# Substitutions in a minibinder against head decoration protein D

The target is bacteriophage lambda head decoration protein D, from Oceanospirillales.

Target sequence: MPQLNTTQAGIAAYENTTSFTDEPLFTGERQQHTDKGTFAAEQDLPAHTVLARDASGNLVPAEHGGEGTLGTPVAISMVAVKTGEAETADAPCYWGGCFNPNRLYWHESYDDLDKKLAAFGEASTSNIAIKAMR

Starting binder sequence: MSLEELLEQFLRNYYNEDIADEYFNEIWPEIAEKLSKEKRDQISDILMEVITEIQSGSATEEGVREAIRKIQEILQQ

Backbone model:
């Protein structure tokens, strides 16, 4: 069976980062909640990207300190997501659960752990929590 | 290759996130376009549940085979 060769560019973009593949994705007992989400056009995002809504309400990478709703994460992509030049698209997302920050993909503005831990606010007000293993 | 065979390949490689990404970005949209909304929603729910199990490390071969069976039943309705 022929292999699709669509993934080679991703490795070249990474700096010398340590793999955290031994750590679990989920770090708490909060049940996962999954549903589709609508992604903005022109996205090329890895799995487990932390997402916020743009001005039109479509999902894009959340930005720490971002303008308007961009600074308020709401979801995490379950899979990698590519959208076309003018086309939004639905893709599976986590809308609830407790996640290991080391297993998520963060916009570069989340440049330290404290920002990641605080991204979804207090656990009592959000369906998603971030909790490091230790 | 049939849809059922693609789903089986995808689900048997349930430890490999790259195959899940390929499925949802390149394969599933073409298949979903041909299904009724009801069937598409039912199958999407099954897939999201099984992907969650894969990503939590709790997926089993038995669970994956049951998901395939459920999808096959939906496709034959």
């Amino acid at each position: 069976m022929p292999q699709l060769n669509t993934t080679q560019a991703g490795i070249a973009a990474y700096e010398n980062t340590t793999s955290f593949t031994d750590e679990p994705l989920f770090t708490g007992e909060r049940q996962q909640h999954t549903d589709k989400g609508t992604f903005a056009a022109e996205q090329d995002l890895p799995a487990h990207t932390v997402l916020a809504r743009d001005a039109s309400g479509n999902l894009v990478p959340a930005e720490h300190g971002g303008e308007g709703t961009l600074g308020t994460p709401v979801a995490i992509s379950m899979v990698a997501v590519k959208t076309g030049e003018a086309e939004t698209a639905d893709a599976p997302c986590y809308w609830g659960g407790c996640f290991n920050p080391n297993r998520l993909y963060w916009h570069e503005s989340y440049d330290d752990l404290d920002k990641k831990l605080a991204a979804f606010g207090e656990a009592s007000t959000s369906n998603i929590a971030i909790k490091a293993m230790r | 290759m049939s849809l059922e065979e693609l789903l089986e390949q995808f689900l048997r490689n349930y430890y490999n996130e790259d195959i899940a990404d390929e499925y949802f970005n390149e394969i599933w949209p073409e298949i979903a376009e041909k299904l009724s909304k009801e069937k598409r929603d039912q199958i999407s729910d099954i897939l999201m549940e099984v992907i969650t199990e894969i990503q939590s490390g709790s997926a089993t071969e038995e669970g994956v085979r049951e998901a395939i069976r459920k999808i096959q039943e939906i496709l034959q309705q």

All structures and outcomes here are computed predictions, and real binding may differ.

## Ala20→Phe + Asp21→Trp

What do aromatic rings do in place of binder Ala20, which has no steady contact, and Asp21, which hydrogen-bonds to the target's Ala80 backbone?

Predicted binding is much weaker than for the starting template, with no reliable pose. The added bulk may crowd this edge.

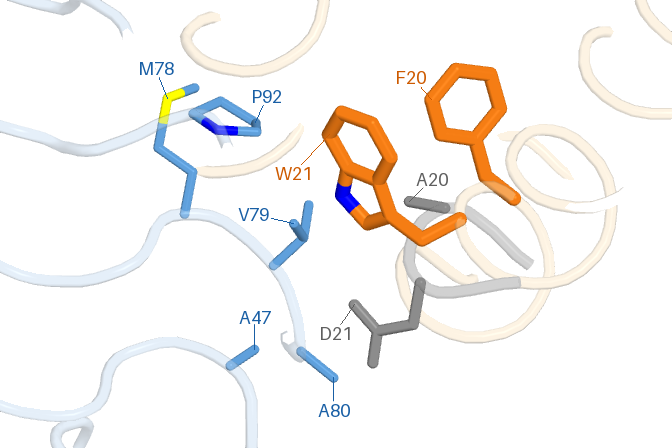
Asp21→Trp + Ala20→Phe on the earlier pose, with old side chains gray, new ones orange, and target residues, including Val79 and Ala80, blue. Throughout, dashed lines are the polar contacts of just the one model drawn; the description keeps to bonds found in a majority of the models.

## Glu22→Leu + Gln55→Phe

Binder Glu22 has no steady partner, while Gln55 touches target Leu25 and hydrogen-bonds to His48, Tyr94 and the Met78 backbone. What if both turn hydrophobic?

Predicted binding weakens sharply, and placement becomes uncertain. Phenylalanine may fit poorly where the slimmer, polar glutamine sits.

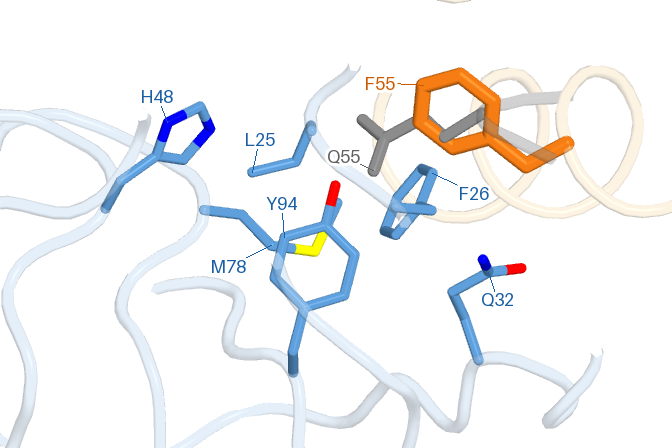
Gln55→Phe near target Leu25, His48 and Tyr94.

## Asn25→Tyr + Gln55→Ser

What follows from enlarging binder Asn25, hydrogen-bonded to the target's Ala80 backbone, while shortening Gln55 beside target His48 and Tyr94?

Much weaker predicted binding follows, without a clear pose. Tyrosine may be too large for its site, or serine too short.

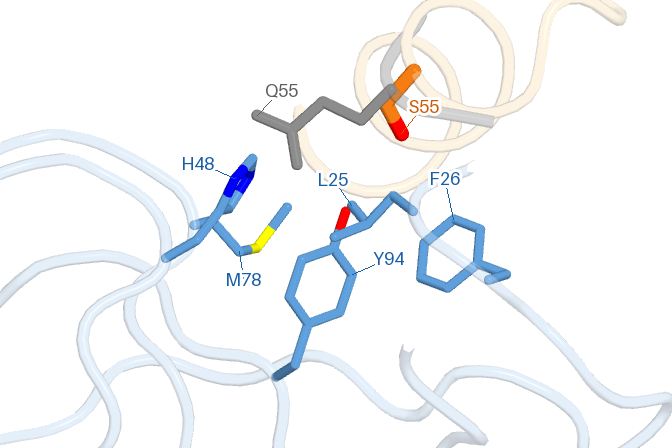
Gln55→Ser on the earlier pose, near target His48 and Tyr94.

## Ala20→Phe + Asp21→Met + Glu26→Tyr

Of these binder residues, only Asp21 has a steady partner, target Ala80. How do three less polar replacements fare?

Predicted binding is far weaker. No dependable pose emerges, so contacts cannot explain why.

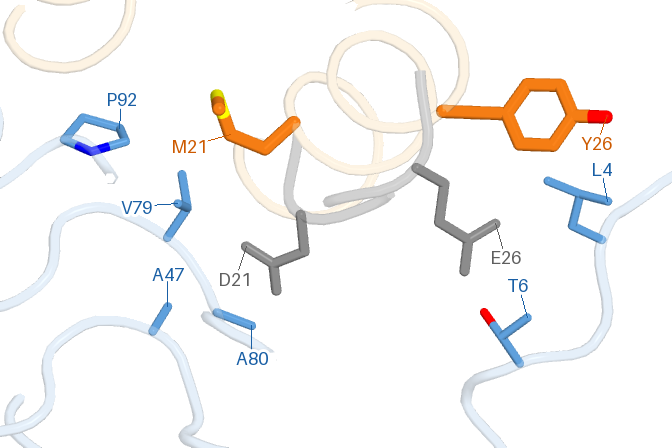
Asp21→Met + Glu26→Tyr on the earlier pose, near target Val79 and Ala80.

## Asp21→Val + Phe24→Tyr

What if binder Asp21 gives up its hydrogen bond to target Ala80, and Phe24, lying against target Val79 and Pro92, gains a hydroxyl?

Predicted binding is stronger, and both substitutions enter the template. Val21 meets target Val79, while Tyr24 keeps the ring's contacts. A compact hydrophobic group may suit this patch, though either substitution could be responsible.

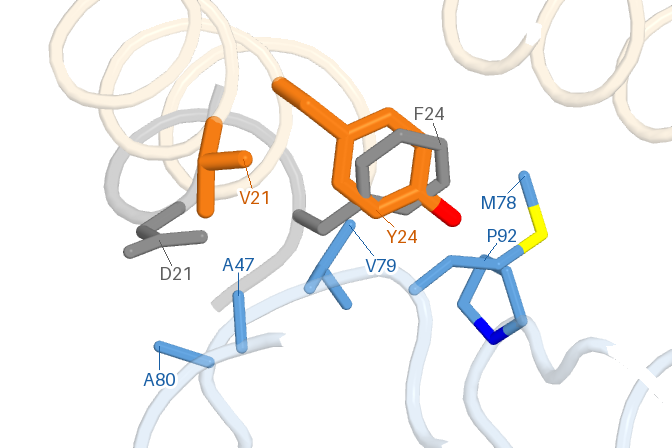
Asp21→Val + Phe24→Tyr beside target Val79, Ala80 and Pro92.

## Tyr24→Glu + Gln55→Leu

Binder Tyr24 covers target Val79 and Pro92, and Gln55 hydrogen-bonds to target His48, Tyr94 and Met78. What if the first becomes charged and the second nonpolar?

The result is much weaker predicted binding. The binder shifts, bringing Glu24 to target Ala47 and Leu55 to target Phe26, and Glu17 loses its salt bridge to target Arg103. Charge may be unwelcome on the hydrophobic patch.

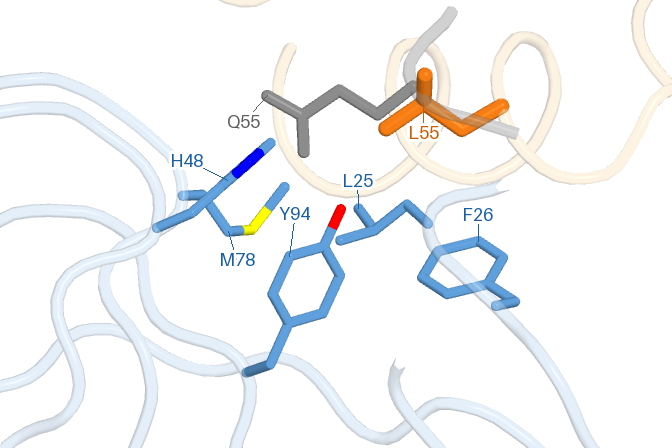
Gln55→Leu near target Phe26, His48 and Tyr94.

## Met48→Lys + Ser56→Leu

Binder Met48 nestles among target Thr34, Asp35, Met78 and Pro92, while Ser56 touches target Phe26. How do lysine and leucine compare?

They give far weaker predicted binding and no settled pose. Burying lysine's charge is one plausible cost.

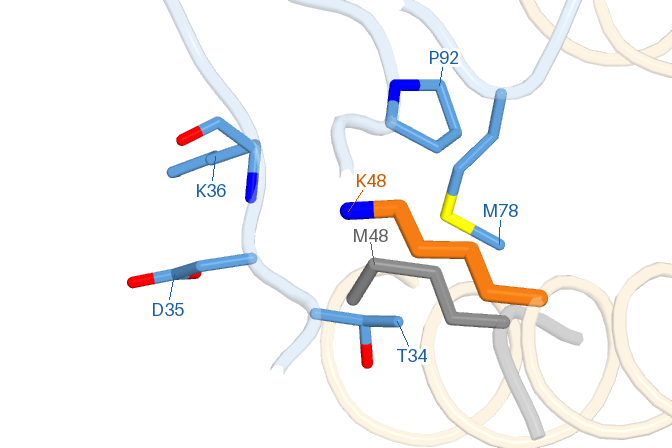
Met48→Lys on the earlier pose, among target Thr34, Met78 and Pro92.

## Tyr24→Met + Met48→Leu

What happens when other hydrophobic residues replace binder Tyr24 and Met48, which share target Pro92?

Predicted binding becomes much weaker. In a shifted pose, Met24 keeps only target Val79, and Leu48 loses target Thr34 and Met78. Branched leucine may lack methionine's reach.

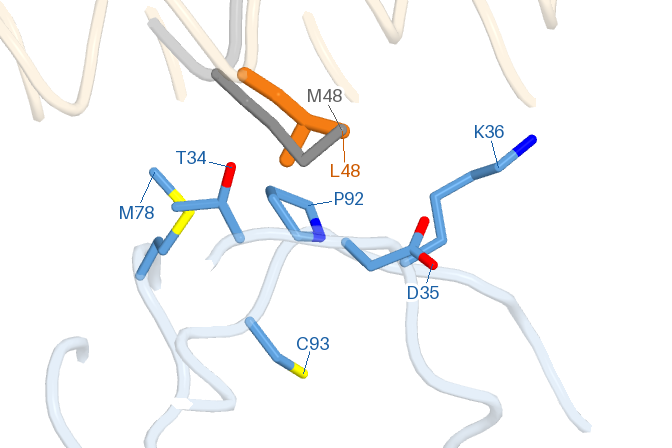
Met48→Leu among target Thr34, Asp35, Met78 and Pro92.

## Asn25→Ser + Pro29→Gln

Binder Asn25 now only grazes target Val79 and Ala80, and Pro29 has no steady contact. What do serine and glutamine do in this second helix?

They make predicted binding stronger and are carried forward. The binder repositions: Ser25 hydrogen-bonds to the target's Ala80 backbone, Gln29 brushes target Ala80 and Lys82, and Asp18 pairs with target Arg103. Serine may allow a closer approach, and removing proline may relax the helix.

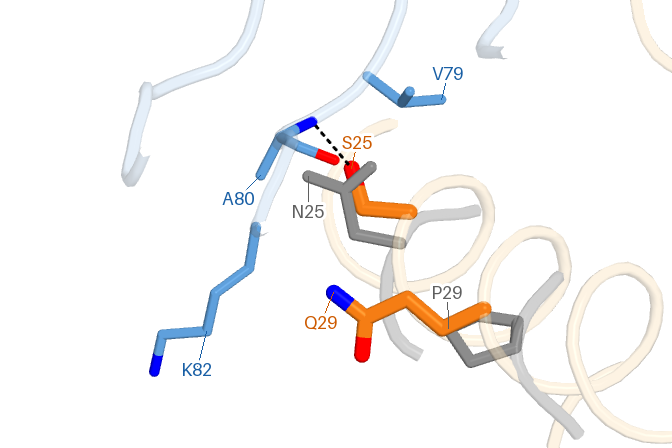
Asn25→Ser + Pro29→Gln near target Val79, Ala80 and Lys82, with the old binder laid onto the new pose.

## Trp28→Phe + Met48→Val

Binder Trp28 spans target Lys36, Val79 and Asp90 through Pro92, and Met48 lies against target Asp35 and Met78. What if both shrink?

Predicted binding is far weaker. The pose moves, with Phe28 losing target Lys36 and Asp90, and Val48 losing target Asp35. The smaller side chains probably fill this surface less well.

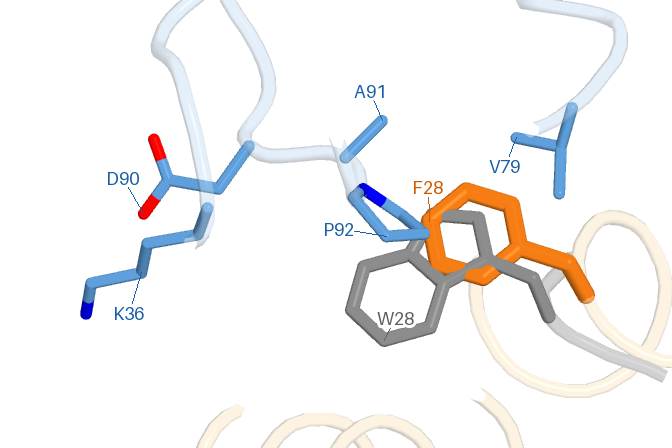
Trp28→Phe near target Val79, Asp90 and Pro92.

## Tyr24→Ala + Asp41→Gly + Ile51→Ala

Binder Tyr24 contacts target Met78, Val79 and Pro92, Asp41 pairs with target Lys36, and Ile51 skims target Met78 and Tyr94. What comes of trimming all three?

Predicted binding is stronger, making this the template. Ala51 rests on target Met78, while Ala24 and Gly41 make little contact. Binder Arg40 and Asp45 gain salt bridges to target Asp90 and Lys36 respectively, and binder Ser44 hydrogen-bonds to that Asp90's backbone. Less bulk may let the third helix settle, outweighing some lost Glu17 and Trp28 contacts.

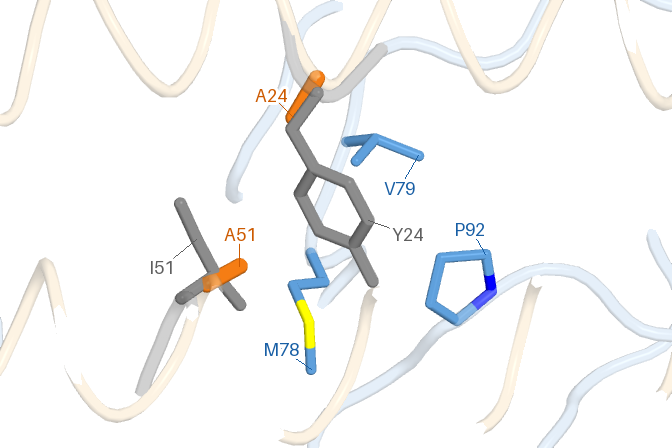
Tyr24→Ala + Ile51→Ala beside target Met78, Val79 and Pro92.

## Asp18→Asn + Ser25→Asp + Gln55→Glu

Binder Asp18 pairs with target Arg103, Ser25 bonds to target Ala80, and Gln55 now lies on target Leu25 and Phe26. What does redistributing charge do?

It leaves predicted binding much weaker and the pose unresolved. Removing a salt bridge or placing acids against uncharged surfaces could each contribute.

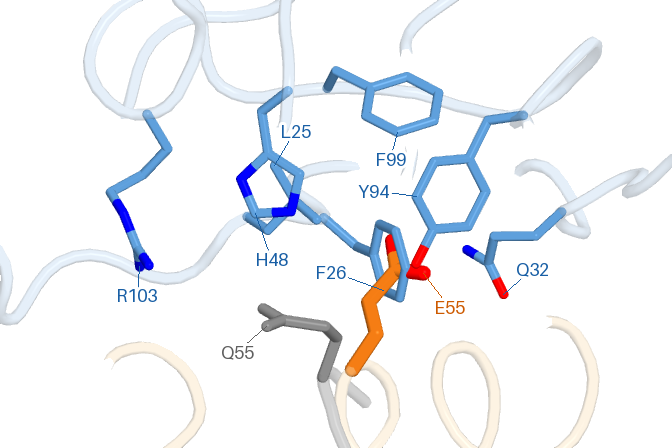
Gln55→Glu on the earlier pose, near target Leu25 and Phe26.

## Trp28→Met + Ser44→His + Thr52→Ile

Binder Trp28 and Ser44 both meet target Asp90, while Thr52 touches target Phe26, Gln32 and Tyr94. How does replacing all three play out?

Predicted binding weakens greatly, with no trustworthy placement. Losing the broad ring or either small hydroxyl side chain may spoil the fit.

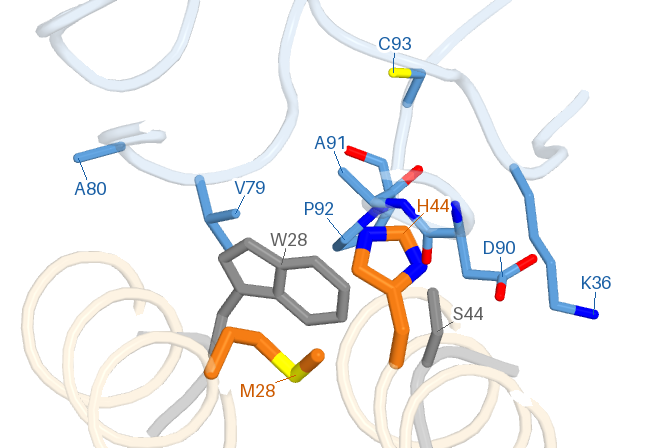
Trp28→Met + Ser44→His on the earlier pose, near target Asp90 and Pro92.

## Gln29→Glu + Ala51→Val

What if binder Gln29, lightly touching target Ala80 through Lys82, becomes acidic, and Ala51 grows against target Met78?

Predicted binding is essentially unchanged, so the template stays. Glu29 forms a salt bridge with target Lys82, and Val51 keeps target Met78. Water may compete with the new charge pair, limiting its value.

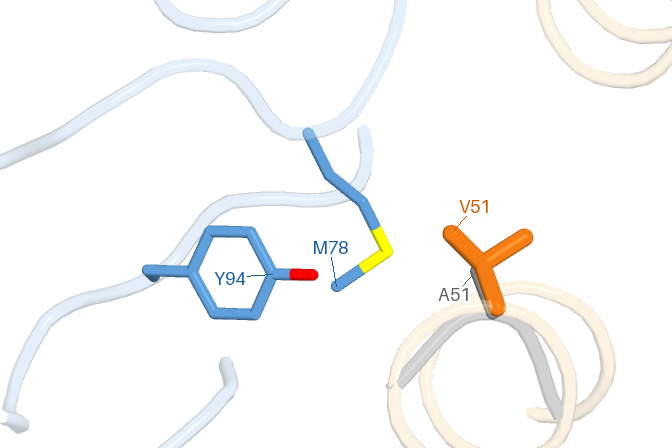
Ala51→Val beside target Met78 and Tyr94.

## Ala24→Arg + Ser25→Tyr

Binder Ala24 grazes target Val79, and Ser25 hydrogen-bonds to target Ala80. How do large side chains fare here?

Predicted binding is much weaker, and no clear pose forms. Both trials with Tyr25 fare badly, suggesting limited room, though neither isolates it.

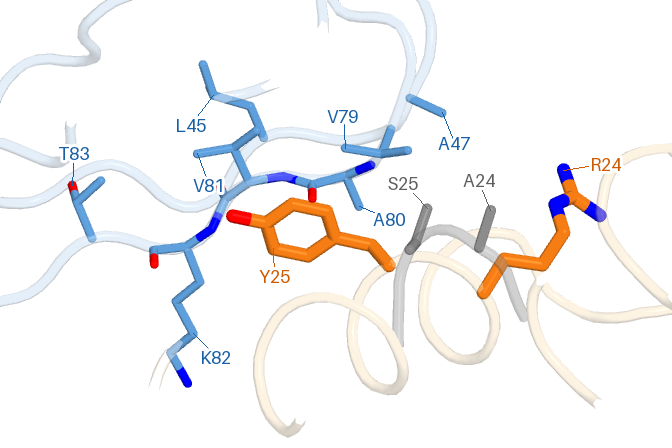
Ser25→Tyr + Ala24→Arg on the earlier pose, near target Val79 and Ala80.

## Asp18→Thr + Met48→Ile

What do branched residues do in place of binder Asp18, paired with target Arg103, and Met48, touching target Thr34 through Lys36, Met78 and Pro92?

They yield far weaker predicted binding. In an altered pose, Thr18 has no steady partner and Ile48 loses target Asp35 and Lys36. Binder Glu17 takes over target Arg103, apparently without making up the losses.

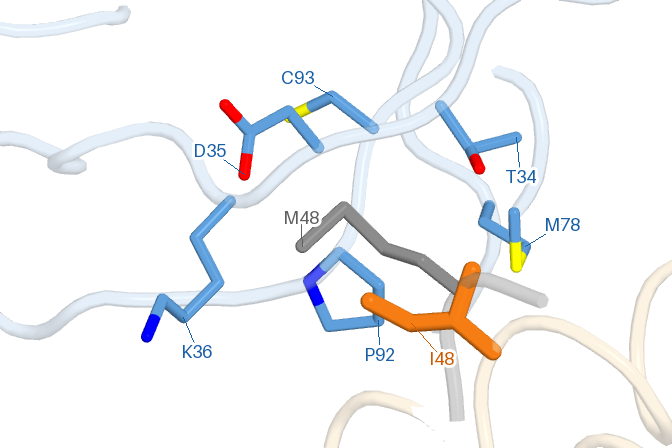
Met48→Ile among target Thr34, Asp35, Lys36 and Met78.

## Arg40→Tyr + Gln55→Leu

Binder Arg40 forms a salt bridge with target Asp90, and Gln55 contacts target Leu25 and Phe26. What if both become more hydrophobic?

Predicted binding ends up much weaker. Tyr40 meets target Lys36 and Leu55 adds target His48, but the binder shifts, and its residues 28, 40 and 44 lose their hold on target Asp90. That loss may outweigh the new packing.

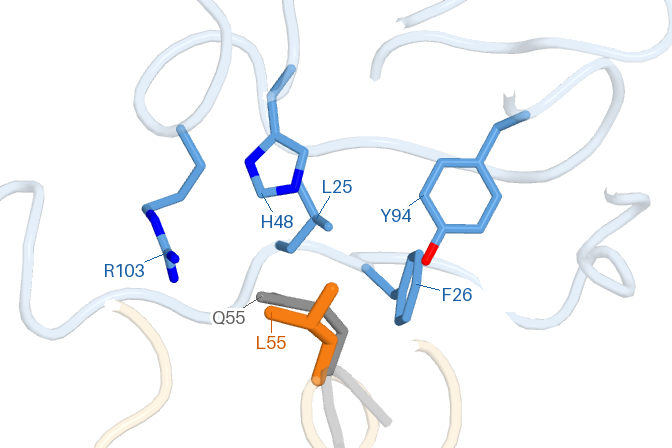
Gln55→Leu near target Leu25, Phe26 and His48.

## Gln29→Glu + Ser44→Tyr

What happens when binder Gln29, brushing target Lys82, gains a charge, and Ser44, bonded to the target's Asp90 backbone, gains a ring?

Predicted binding is far weaker, with uncertain placement. Since Glu29 is tolerated alongside Val51, crowding by Tyr44 is the likelier cause.

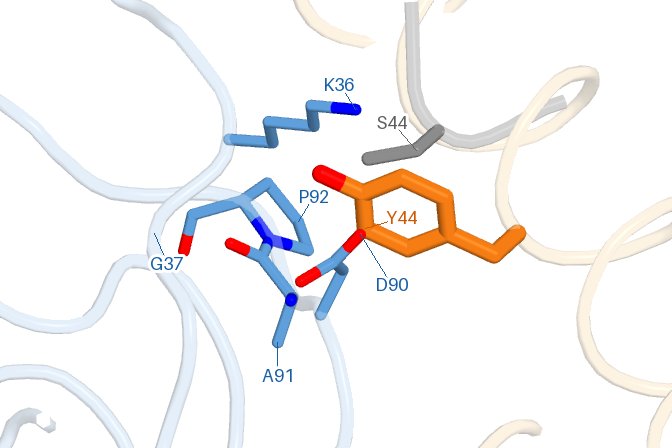
Ser44→Tyr near target Lys36, Asp90 and Pro92.

## Arg40→Ile + Met48→Leu

How do isoleucine and leucine compare with binder Arg40, paired with target Asp90, and Met48, seated against target Met78 and Pro92?

Predicted binding weakens markedly, and no reliable pose remains. The missing charge, the changed shape at position 48, or both may be responsible.

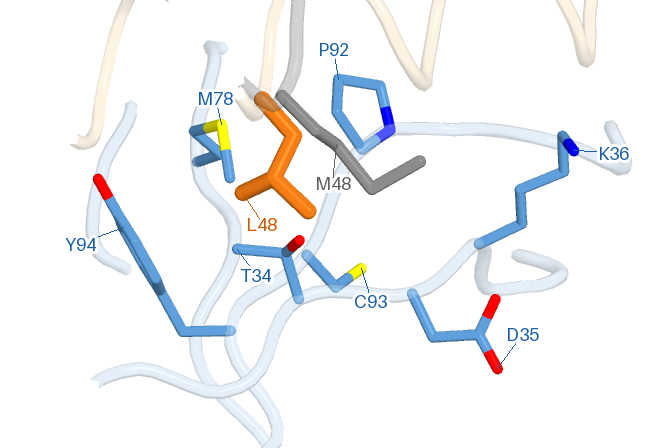
Met48→Leu on the earlier pose, among target Thr34, Met78 and Pro92.

## What this target wants from a binder

The best design carries Asp21→Val + Phe24→Ala + Asn25→Ser + Pro29→Gln + Asp41→Gly + Ile51→Ala. Its predicted binding is much stronger than the starting design's, and its interface is confidently modelled.

Final sequence: MSLEELLEQFLRNYYNEDIAVEYASEIWQEIAEKLSKEKRGQISDILMEVATEIQSGSATEEGVREAIRKIQEILQQ

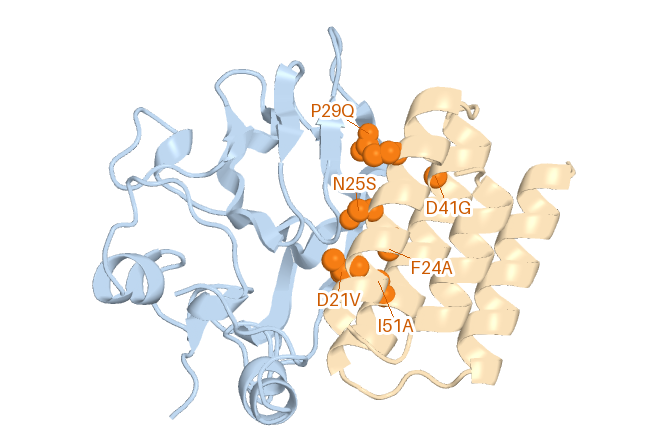
The final complex, with the target pale blue, the binder pale orange and substituted side chains as orange spheres.

The predictions favor a hydrophobic center, with the binder's broad Trp28 over target Val79 and Pro92 and its flexible, unbranched Met48 between target Thr34, Met78 and Pro92. Nearby, a compact residue at binder position 51 meets target Met78, while polar Thr52, Gln55 and Ser56 gather at target Phe26.

They also favor small hydrogen-bonding residues, binder Ser25 and Ser44, against the target backbone at Ala80 and Asp90. Binder Asp18, Arg40 and Asp45 supply charges complementary to target Arg103, Asp90 and Lys36 respectively. Binder position 24 needs no ring.

The predictions disfavor bulky rings at binder positions 25 and 44, and every tested replacement of Trp28, Met48 or Gln55. Because the substitutions all come in groups, these preferences for single positions remain inferences.